# Fitting a minibinder to coronamic acid synthetase

A binder for this site on coronamic acid synthetase, from Pseudomonadota, has a mixed chemical problem to solve. Hydrophobic side chains on the target's strands lie close to charged residues and exposed backbone. Covering the greasy parts releases water, but any polar group buried along the way needs a new partner.

The target's sequence is: MTEQVFRSIDHVAYATRDAARAAAFYEALGFEKIVDAQPIEAFGVHITKLRSPVGEIVELVEPFRDNSVVSRLLLDVEACLYHVAFRVDDMTLAGQALRAQGALTITEPMDIPYPATPAHRTMKASHMYHPSIGLFEITG

The starting binder, with 72 residues in three helices, is: MLQEELEELLEEIKEELKEEIKEFFKESGFDGFQDDDPVDLIIDFALNFNGSKIVSSADRFVENLRENRRER

Predicted starting complex, target first:
Amino acid sequence: MTEQVFRSIDHVAYATRDAARAAAFYEALGFEKIVDAQPIEAFGVHITKLRSPVGEIVELVEPFRDNSVVSRLLLDVEACLYHVAFRVDDMTLAGQALRAQGALTITEPMDIPYPATPAHRTMKASHMYHPSIGLFEITG
Amino acid sequence: MLQEELEELLEEIKEELKEEIKEFFKESGFDGFQDDDPVDLIIDFALNFNGSKIVSSADRFVENLRENRRER
Repeated sequence: MTEQVFRSIDHVAYATRDAARAAAFYEALGFEKIVDAQPIEAFGVHITKLRSPVGEIVELVEPFRDNSVVSRLLLDVEACLYHVAFRVDDMTLAGQALRAQGALTITEPMDIPYPATPAHRTMKASHMYHPSIGLFEITG
Repeated sequence: MLQEELEELLEEIKEELKEEIKEFFKESGFDGFQDDDPVDLIIDFALNFNGSKIVSSADRFVENLRENRRER
């Protein structure tokens, strides 16, 4: 790969049955809520994002329907680590590079309609799987 | 479609997808998932992505598998 396509870890995501309670836990640690229970219909979830004082993002993914993208993960637990998301400059090139490394694209890049605020903007997301990594996301 | 017919179609789709996902990773050198849990996670994500459009989601996912194979 002659050009770096990956910028950083954008966020760590948790699946949770109770995003409001989980968010309160992170706020007590000094995190600031930057996205508050945004419904994402395609995924069947509300997404809450919190940013640490140094800029690291935790994402809380709460189902609102029985067949959400996280419902299987939450069958027997109240919450669990879900995935890491990598921030990329070019979703197409990053996806191609990851597939060349043996990853599988589960969902094509899709615009996620986060509120436009000084703290956050609309971003694309694509979920992928690699047998040695598990589920992950690229976003940009 | 009657609920029972939809459930049967869903199970048929899942079984076909499971075998295709296993073959995709086997072709990439990953032979021997210890169980089906990883494959079931992938399938559930792909099919639940659109919720109410299960057949369309399955068709799109199969096309993604074909594209992934060509890009390797």

All structures and outcomes here are computed, and none has been measured in a laboratory. Each trial mutates the best design so far and is compared with it.

## The target's Pro131 and the binder's second helix

Trial 1 changes phenylalanine 25 to leucine and leucine 41 to lysine, and is predicted to be severely damaging. In the starting binder, Phe25 of the first helix lies against the target's Leu104, Tyr129 and Pro131, while Leu41 of the second helix meets its Leu73. The variant has no reliable modelled placement. Losing a ring and putting a charge beside a leucine are both plausible causes, and the trial cannot separate them.

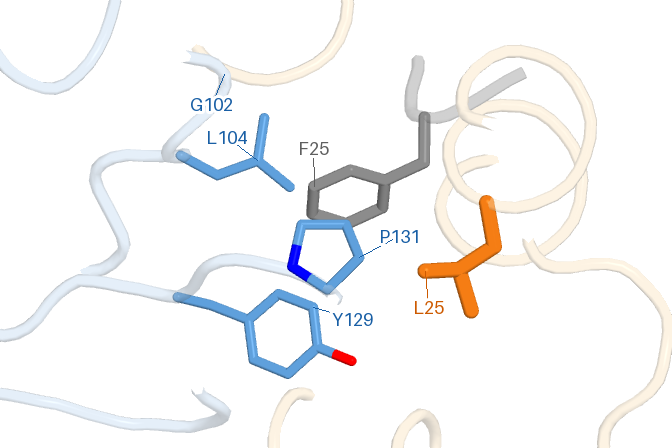
Phenylalanine 25 to leucine near the target's Leu104, Tyr129 and Pro131, with the old side chain gray, the new one orange and target residues blue. These views use one predicted model apiece and draw its polar contacts as dashes; only those that persist from model to model count as bonds in the text.

In trial 2, asparagine 50 to tyrosine is predicted to be harmful. Asn50, on the second helix, only grazes the target's Ala42 and Arg65, and with tyrosine the binder's position becomes uncertain. The ring may be too bulky here, though such sparse contacts explain little. The starting design stays.

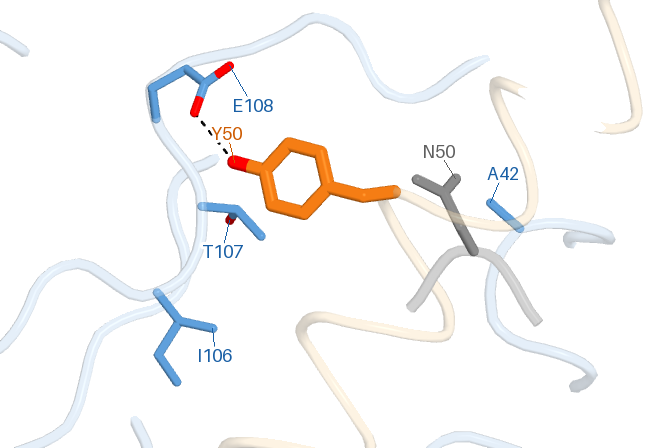
Asparagine 50 to tyrosine, with the target's Ala42, Ile106, Thr107 and Glu108.

Trial 3, leucine 41 to phenylalanine, is predicted to be advantageous. Leucine reaches only the target's Leu73, whereas the ring also covers its Arg72, Tyr129 and Leu135. The binder's Asp40 and Asp44 lose their salt bridges to that arginine, so the wider hydrophobic contact apparently outweighs them. Exposed salt bridges often contribute little, because water competes for both charges. Phe41 is carried forward.

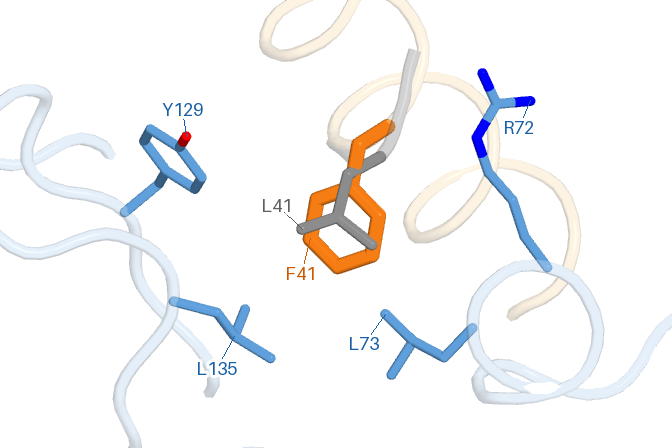
Leucine 41 to phenylalanine, with the target's Arg72, Leu73, Tyr129 and Leu135.

Aspartate 44 to arginine, in trial 4, is predicted to be damaging. Both side chains rest against the target's Arg72, but the new one brings positive charge to a positive neighbour, making repulsion a likely cause. The binder's Asn48 also loses its backbone hydrogen bond to the target's Arg65, among other shifts. Asp44 is retained.

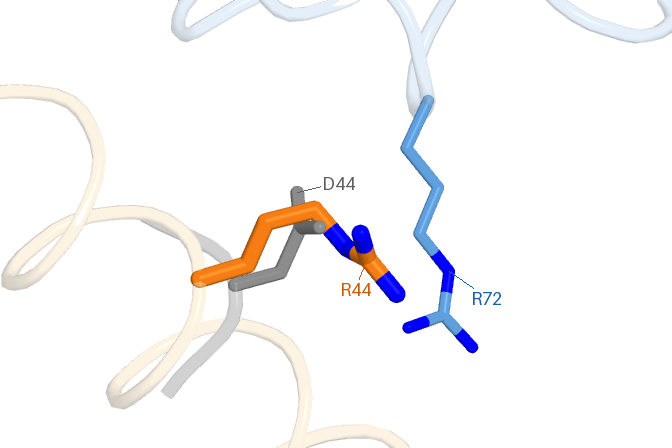
Aspartate 44 to arginine, beside the target's Arg72.

## The hydrophobic face of the target's strands

Trial 5 turns phenylalanine 33 to isoleucine, which is predicted to be very harmful. From a binder loop, Phe33 presses on the target's Tyr129 and Pro131, and the variant cannot be placed with confidence. Flat aromatic faces stack well on proline, and a shorter, branched side chain probably cannot reproduce that fit. Phe33 stays.

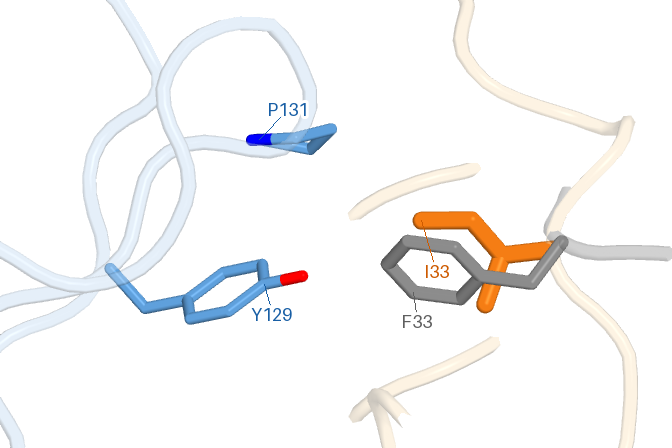
Phenylalanine 33 to isoleucine, with the target's Tyr129 and Pro131.

Trial 6 pairs phenylalanine 45 to alanine with alanine 46 to serine, and the prediction is heavily damaging. The binder's Phe45, on the second helix, nestles among the target's Val69, Tyr82, Ile106, Thr107, His127 and Leu135, while Ala46 just brushes Ile106. No dependable complex emerges, and both mutations are dropped. An emptied pocket is the natural suspect, although the serine may contribute.

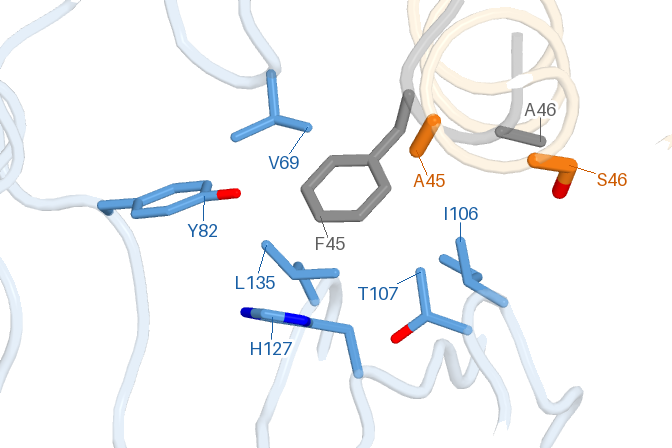
Phenylalanine 45 to alanine and alanine 46 to serine, with the target's Val69, Tyr82, Ile106, Thr107, His127 and Leu135.

In trial 7, phenylalanine 45 to isoleucine is predicted to be harmful. Isoleucine keeps the target's Val69, Ile106, His127 and Leu135 but misses Tyr82 and Thr107. The binder's Phe41 trades the target's Tyr129 for Tyr82, and Asp44 regains its salt bridge, without making up the loss. The pocket seems to need the reach of a ring as well as hydrophobicity, and Phe45 remains.

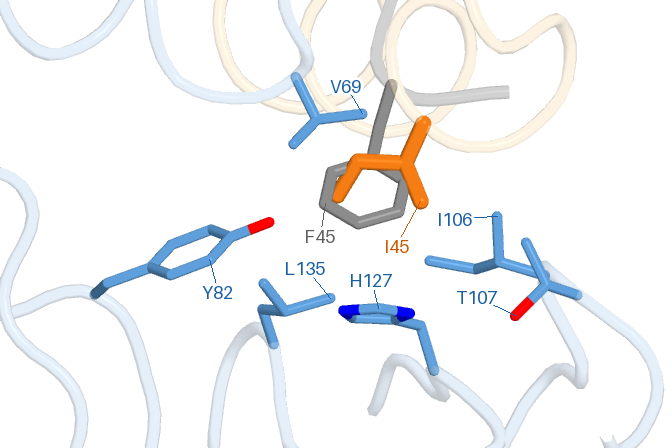
Phenylalanine 45 to isoleucine, with the target's Val69, Tyr82, Ile106, Thr107, His127 and Leu135.

Trial 8 combines isoleucine 21 to leucine with phenylalanine 30 to leucine, and is predicted to be strongly damaging. Ile21 on the binder's first helix touches the target's Leu104, and Phe30 in the following loop touches its Pro131. The variant finds no convincing arrangement and is discarded. Both replacements are hydrophobic, which suggests that shape matters at one or both positions.

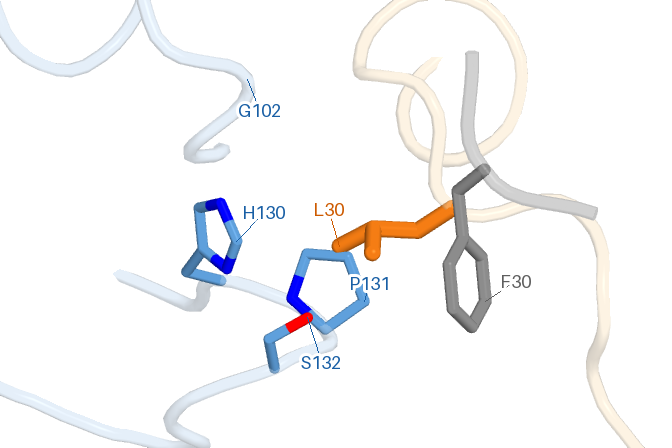
Phenylalanine 30 to leucine near the target's His130, Pro131 and Ser132, with the variant laid onto the earlier design's pose.

Phenylalanine 25 to methionine and phenylalanine 61 to methionine, together in trial 9, are predicted to do great harm. Phe25 spans the target's Leu104, Tyr129 and Pro131, and Phe61 on the third helix leans on its Ile106. Once both are replaced, the modelled complex is unreliable. Flexible methionines may substitute poorly for rigid rings, at the interface or within the binder's own fold. Neither is kept.

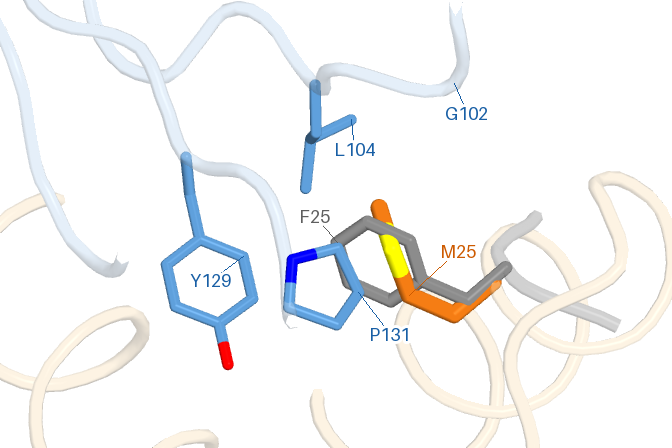
Phenylalanine 25 to methionine, with the target's Leu104, Tyr129 and Pro131.

## The target's backbone near Arg99

Trial 10 makes phenylalanine 24 to tyrosine and asparagine 68 to glutamine, a combination predicted to be helpful. On the first helix, Tyr24 preserves the ring's packing against the target's Ala103 and Leu104 and adds a hydrogen bond to the Ala103 backbone. On the third, Gln68 still touches the target's Arg99 and bonds to the Thr105 backbone, but gives up asparagine's bonds to those side chains and its contact with Leu104. The binder's Asn64 gains a hydrogen bond to the target's Glu108. The added hydroxyl is an appealing explanation, but neither mutation is tested alone. Both are carried forward.

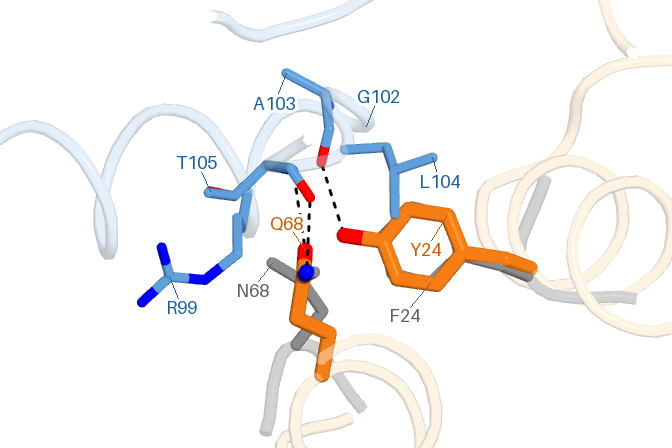
Phenylalanine 24 to tyrosine and asparagine 68 to glutamine, with the target's Arg99, Ala103, Leu104 and Thr105.

Glutamate 71 to aspartate, in trial 11, is predicted to be tolerated, with essentially no change. Glu71 on the third helix forms a salt bridge with the target's Arg99, while the shorter aspartate makes no lasting contact. The bridge therefore appears dispensable. With nothing gained, the best design so far keeps Glu71.

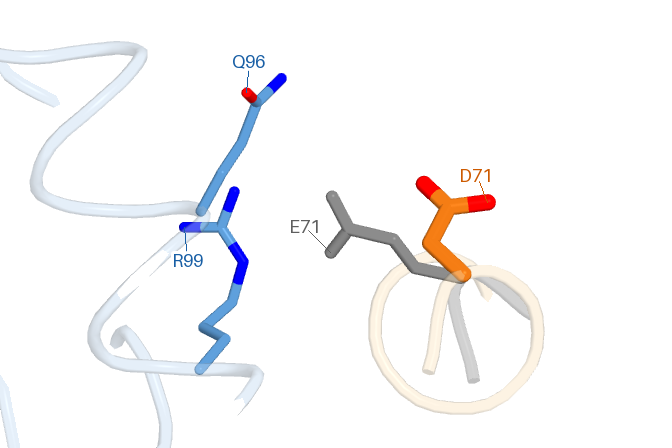
Glutamate 71 to aspartate, with the target's Gln96 and Arg99.

## Around the target's Ala42, Leu104 and Ile106

Trial 12, phenylalanine 49 to serine, is predicted to be advantageous. Phe49 on the second helix touches the target's Ala42, Phe43, Thr107 and Met110, and serine retains only Phe43. The binder's Gly51 gains a backbone-to-backbone hydrogen bond with the target's Ala42, while Asn48 loses its bond to the target's Ser68 backbone. Perhaps the smaller residue lets the main chains approach, since lost packing would hardly explain a gain. Ser49 is adopted.

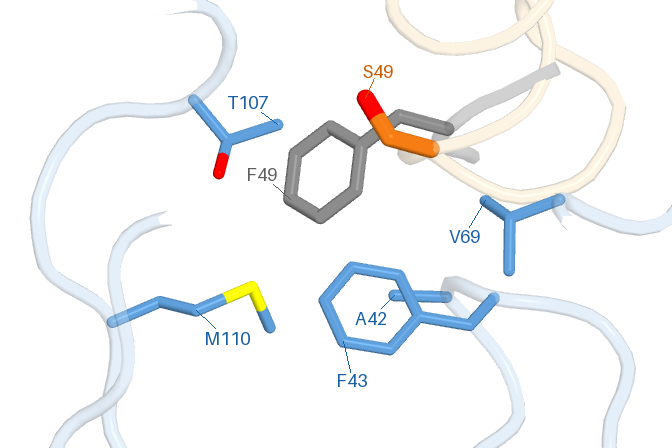
Phenylalanine 49 to serine, with the target's Ala42, Phe43, Thr107 and Met110.

Trial 13 joins phenylalanine 25 to histidine with glutamate 71 to aspartate, and is predicted to be harmful. His25 still meets the target's Pro131 but loses Leu104, and Asp71 again falls short of the target's Arg99. Because the aspartate was harmless by itself in trial 11, histidine is the likelier cause. Its smaller, more polar ring presumably suits this greasy patch less well. The pair is set aside.

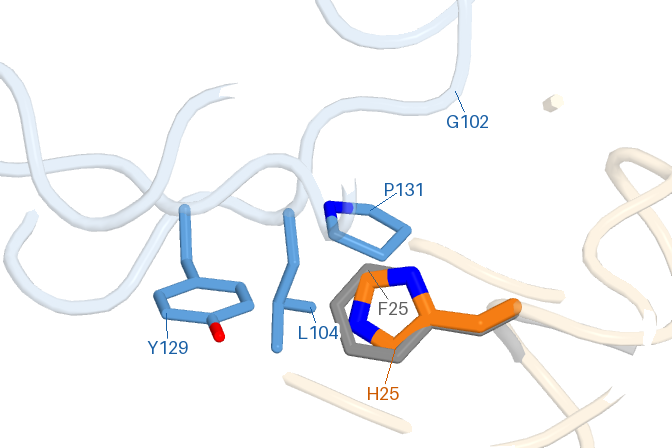
Phenylalanine 25 to histidine, with the target's Leu104, Tyr129 and Pro131.

In trial 14, alanine 46 to tyrosine and phenylalanine 61 to tyrosine are together predicted to be damaging. Tyr46 lies against the target's Ile106, which alanine scarcely reaches, and Tyr61 keeps its Ile106 contact while bonding to the Thr105 backbone. Despite further gains elsewhere, the binder's Asn50 and Gly51 lose their backbone bonds to the target's Ala42. The extra bulk may shift the binder, but the contacts do not settle the cause. Neither tyrosine is kept.

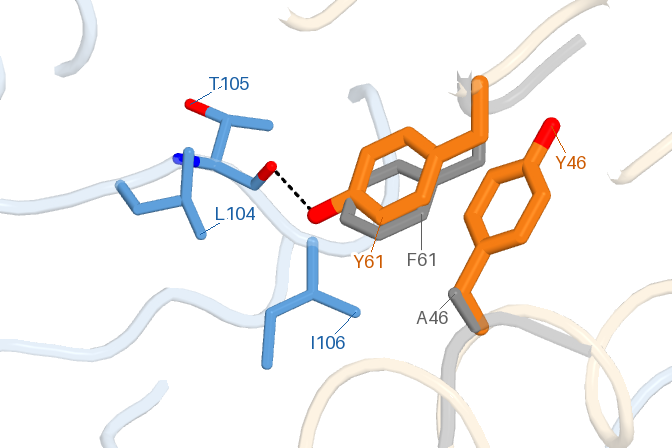
Alanine 46 to tyrosine and phenylalanine 61 to tyrosine, with the target's Leu104, Thr105 and Ile106.

Trial 15 changes tyrosine 24 to methionine and phenylalanine 45 to alanine, and is predicted to be extremely harmful. Methionine lacks the hydroxyl that bonds to the target's Ala103, and alanine cannot fill the pocket between its Val69, Tyr82 and Ile106. The variant has no trustworthy placement and is dropped. The resemblance to trial 6 points toward position 45, without clearing the methionine.

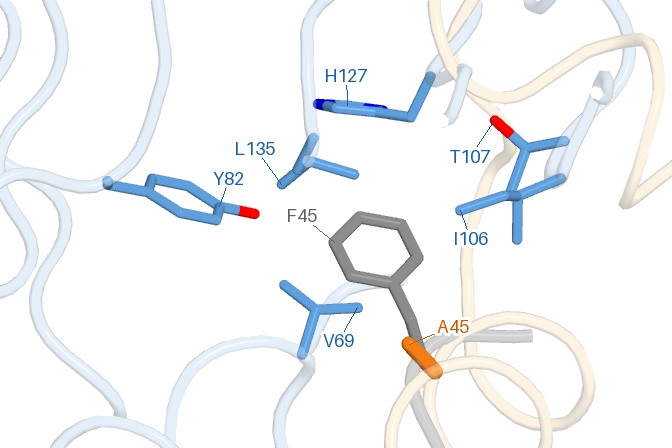
Phenylalanine 45 to alanine, with the target's Val69, Tyr82, Ile106, Thr107, His127 and Leu135.

Alanine 46 to histidine and isoleucine 54 to glutamate, in trial 16, are predicted to be helpful. His46 replaces a glancing contact with a hydrogen bond to the target's Ile106 backbone. On the third helix, Ile54 hardly meets the target's Asn67, and Glu54 has no persistent partner. The binder's Asn48 recovers its bond to the target's Ser68, though Gly51 loses its bond to Ala42 and Phe61 leaves Ile106. Histidine may satisfy an exposed backbone group, and glutamate may suit a solvent-facing position, but their effects cannot be separated. Both are kept.

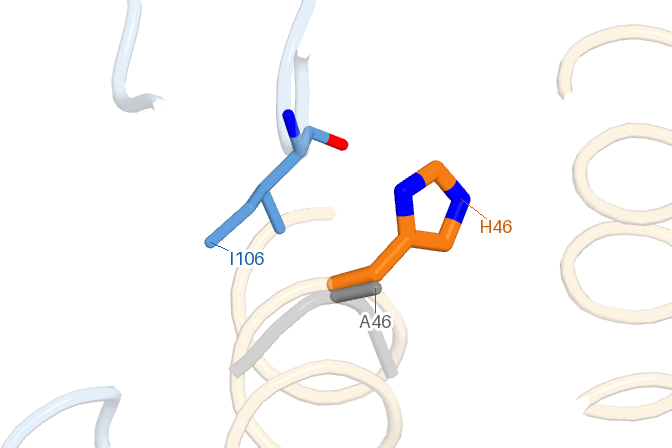
Alanine 46 to histidine, beside the target's Ile106.

## What the site asks of a binder

The best design overall comes from trial 16 and carries Tyr24, Phe41, His46, Ser49, Glu54 and Gln68. It is predicted to be far better than the start, with a confidently modelled interface.

Its sequence is: MLQEELEELLEEIKEELKEEIKEYFKESGFDGFQDDDPVDFIIDFHLNSNGSKEVSSADRFVENLREQRRER

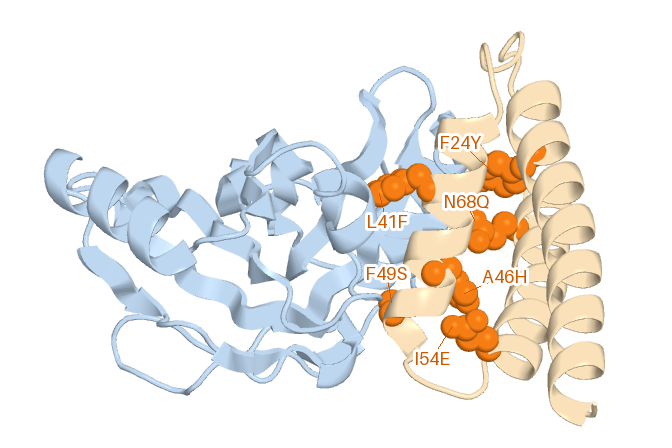
The whole final complex, with the target pale blue, the binder pale orange and side chains that differ from the start as orange spheres.

The predictions favor an aromatic centre on the binder: Phe45 in the pocket by the target's Tyr82 and Ile106, Phe41 across its Leu73, Tyr129 and Leu135, and Phe33 against its Pro131. The binder's Phe25 and Phe30 also look worth preserving, though they change only alongside other mutations.

Around that centre, the favored designs offer hydrogen bonds to the target's backbone, from Tyr24 to Ala103, His46 to Ile106 and Gln68 to Thr105, with the same caution about paired mutations. Serine is preferred to phenylalanine at binder position 49, and the salt bridge from Glu71 seems optional. The predictions argue against shrinking the central rings, placing tyrosine at binder position 50, or putting a positive charge at position 44 beside the target's Arg72.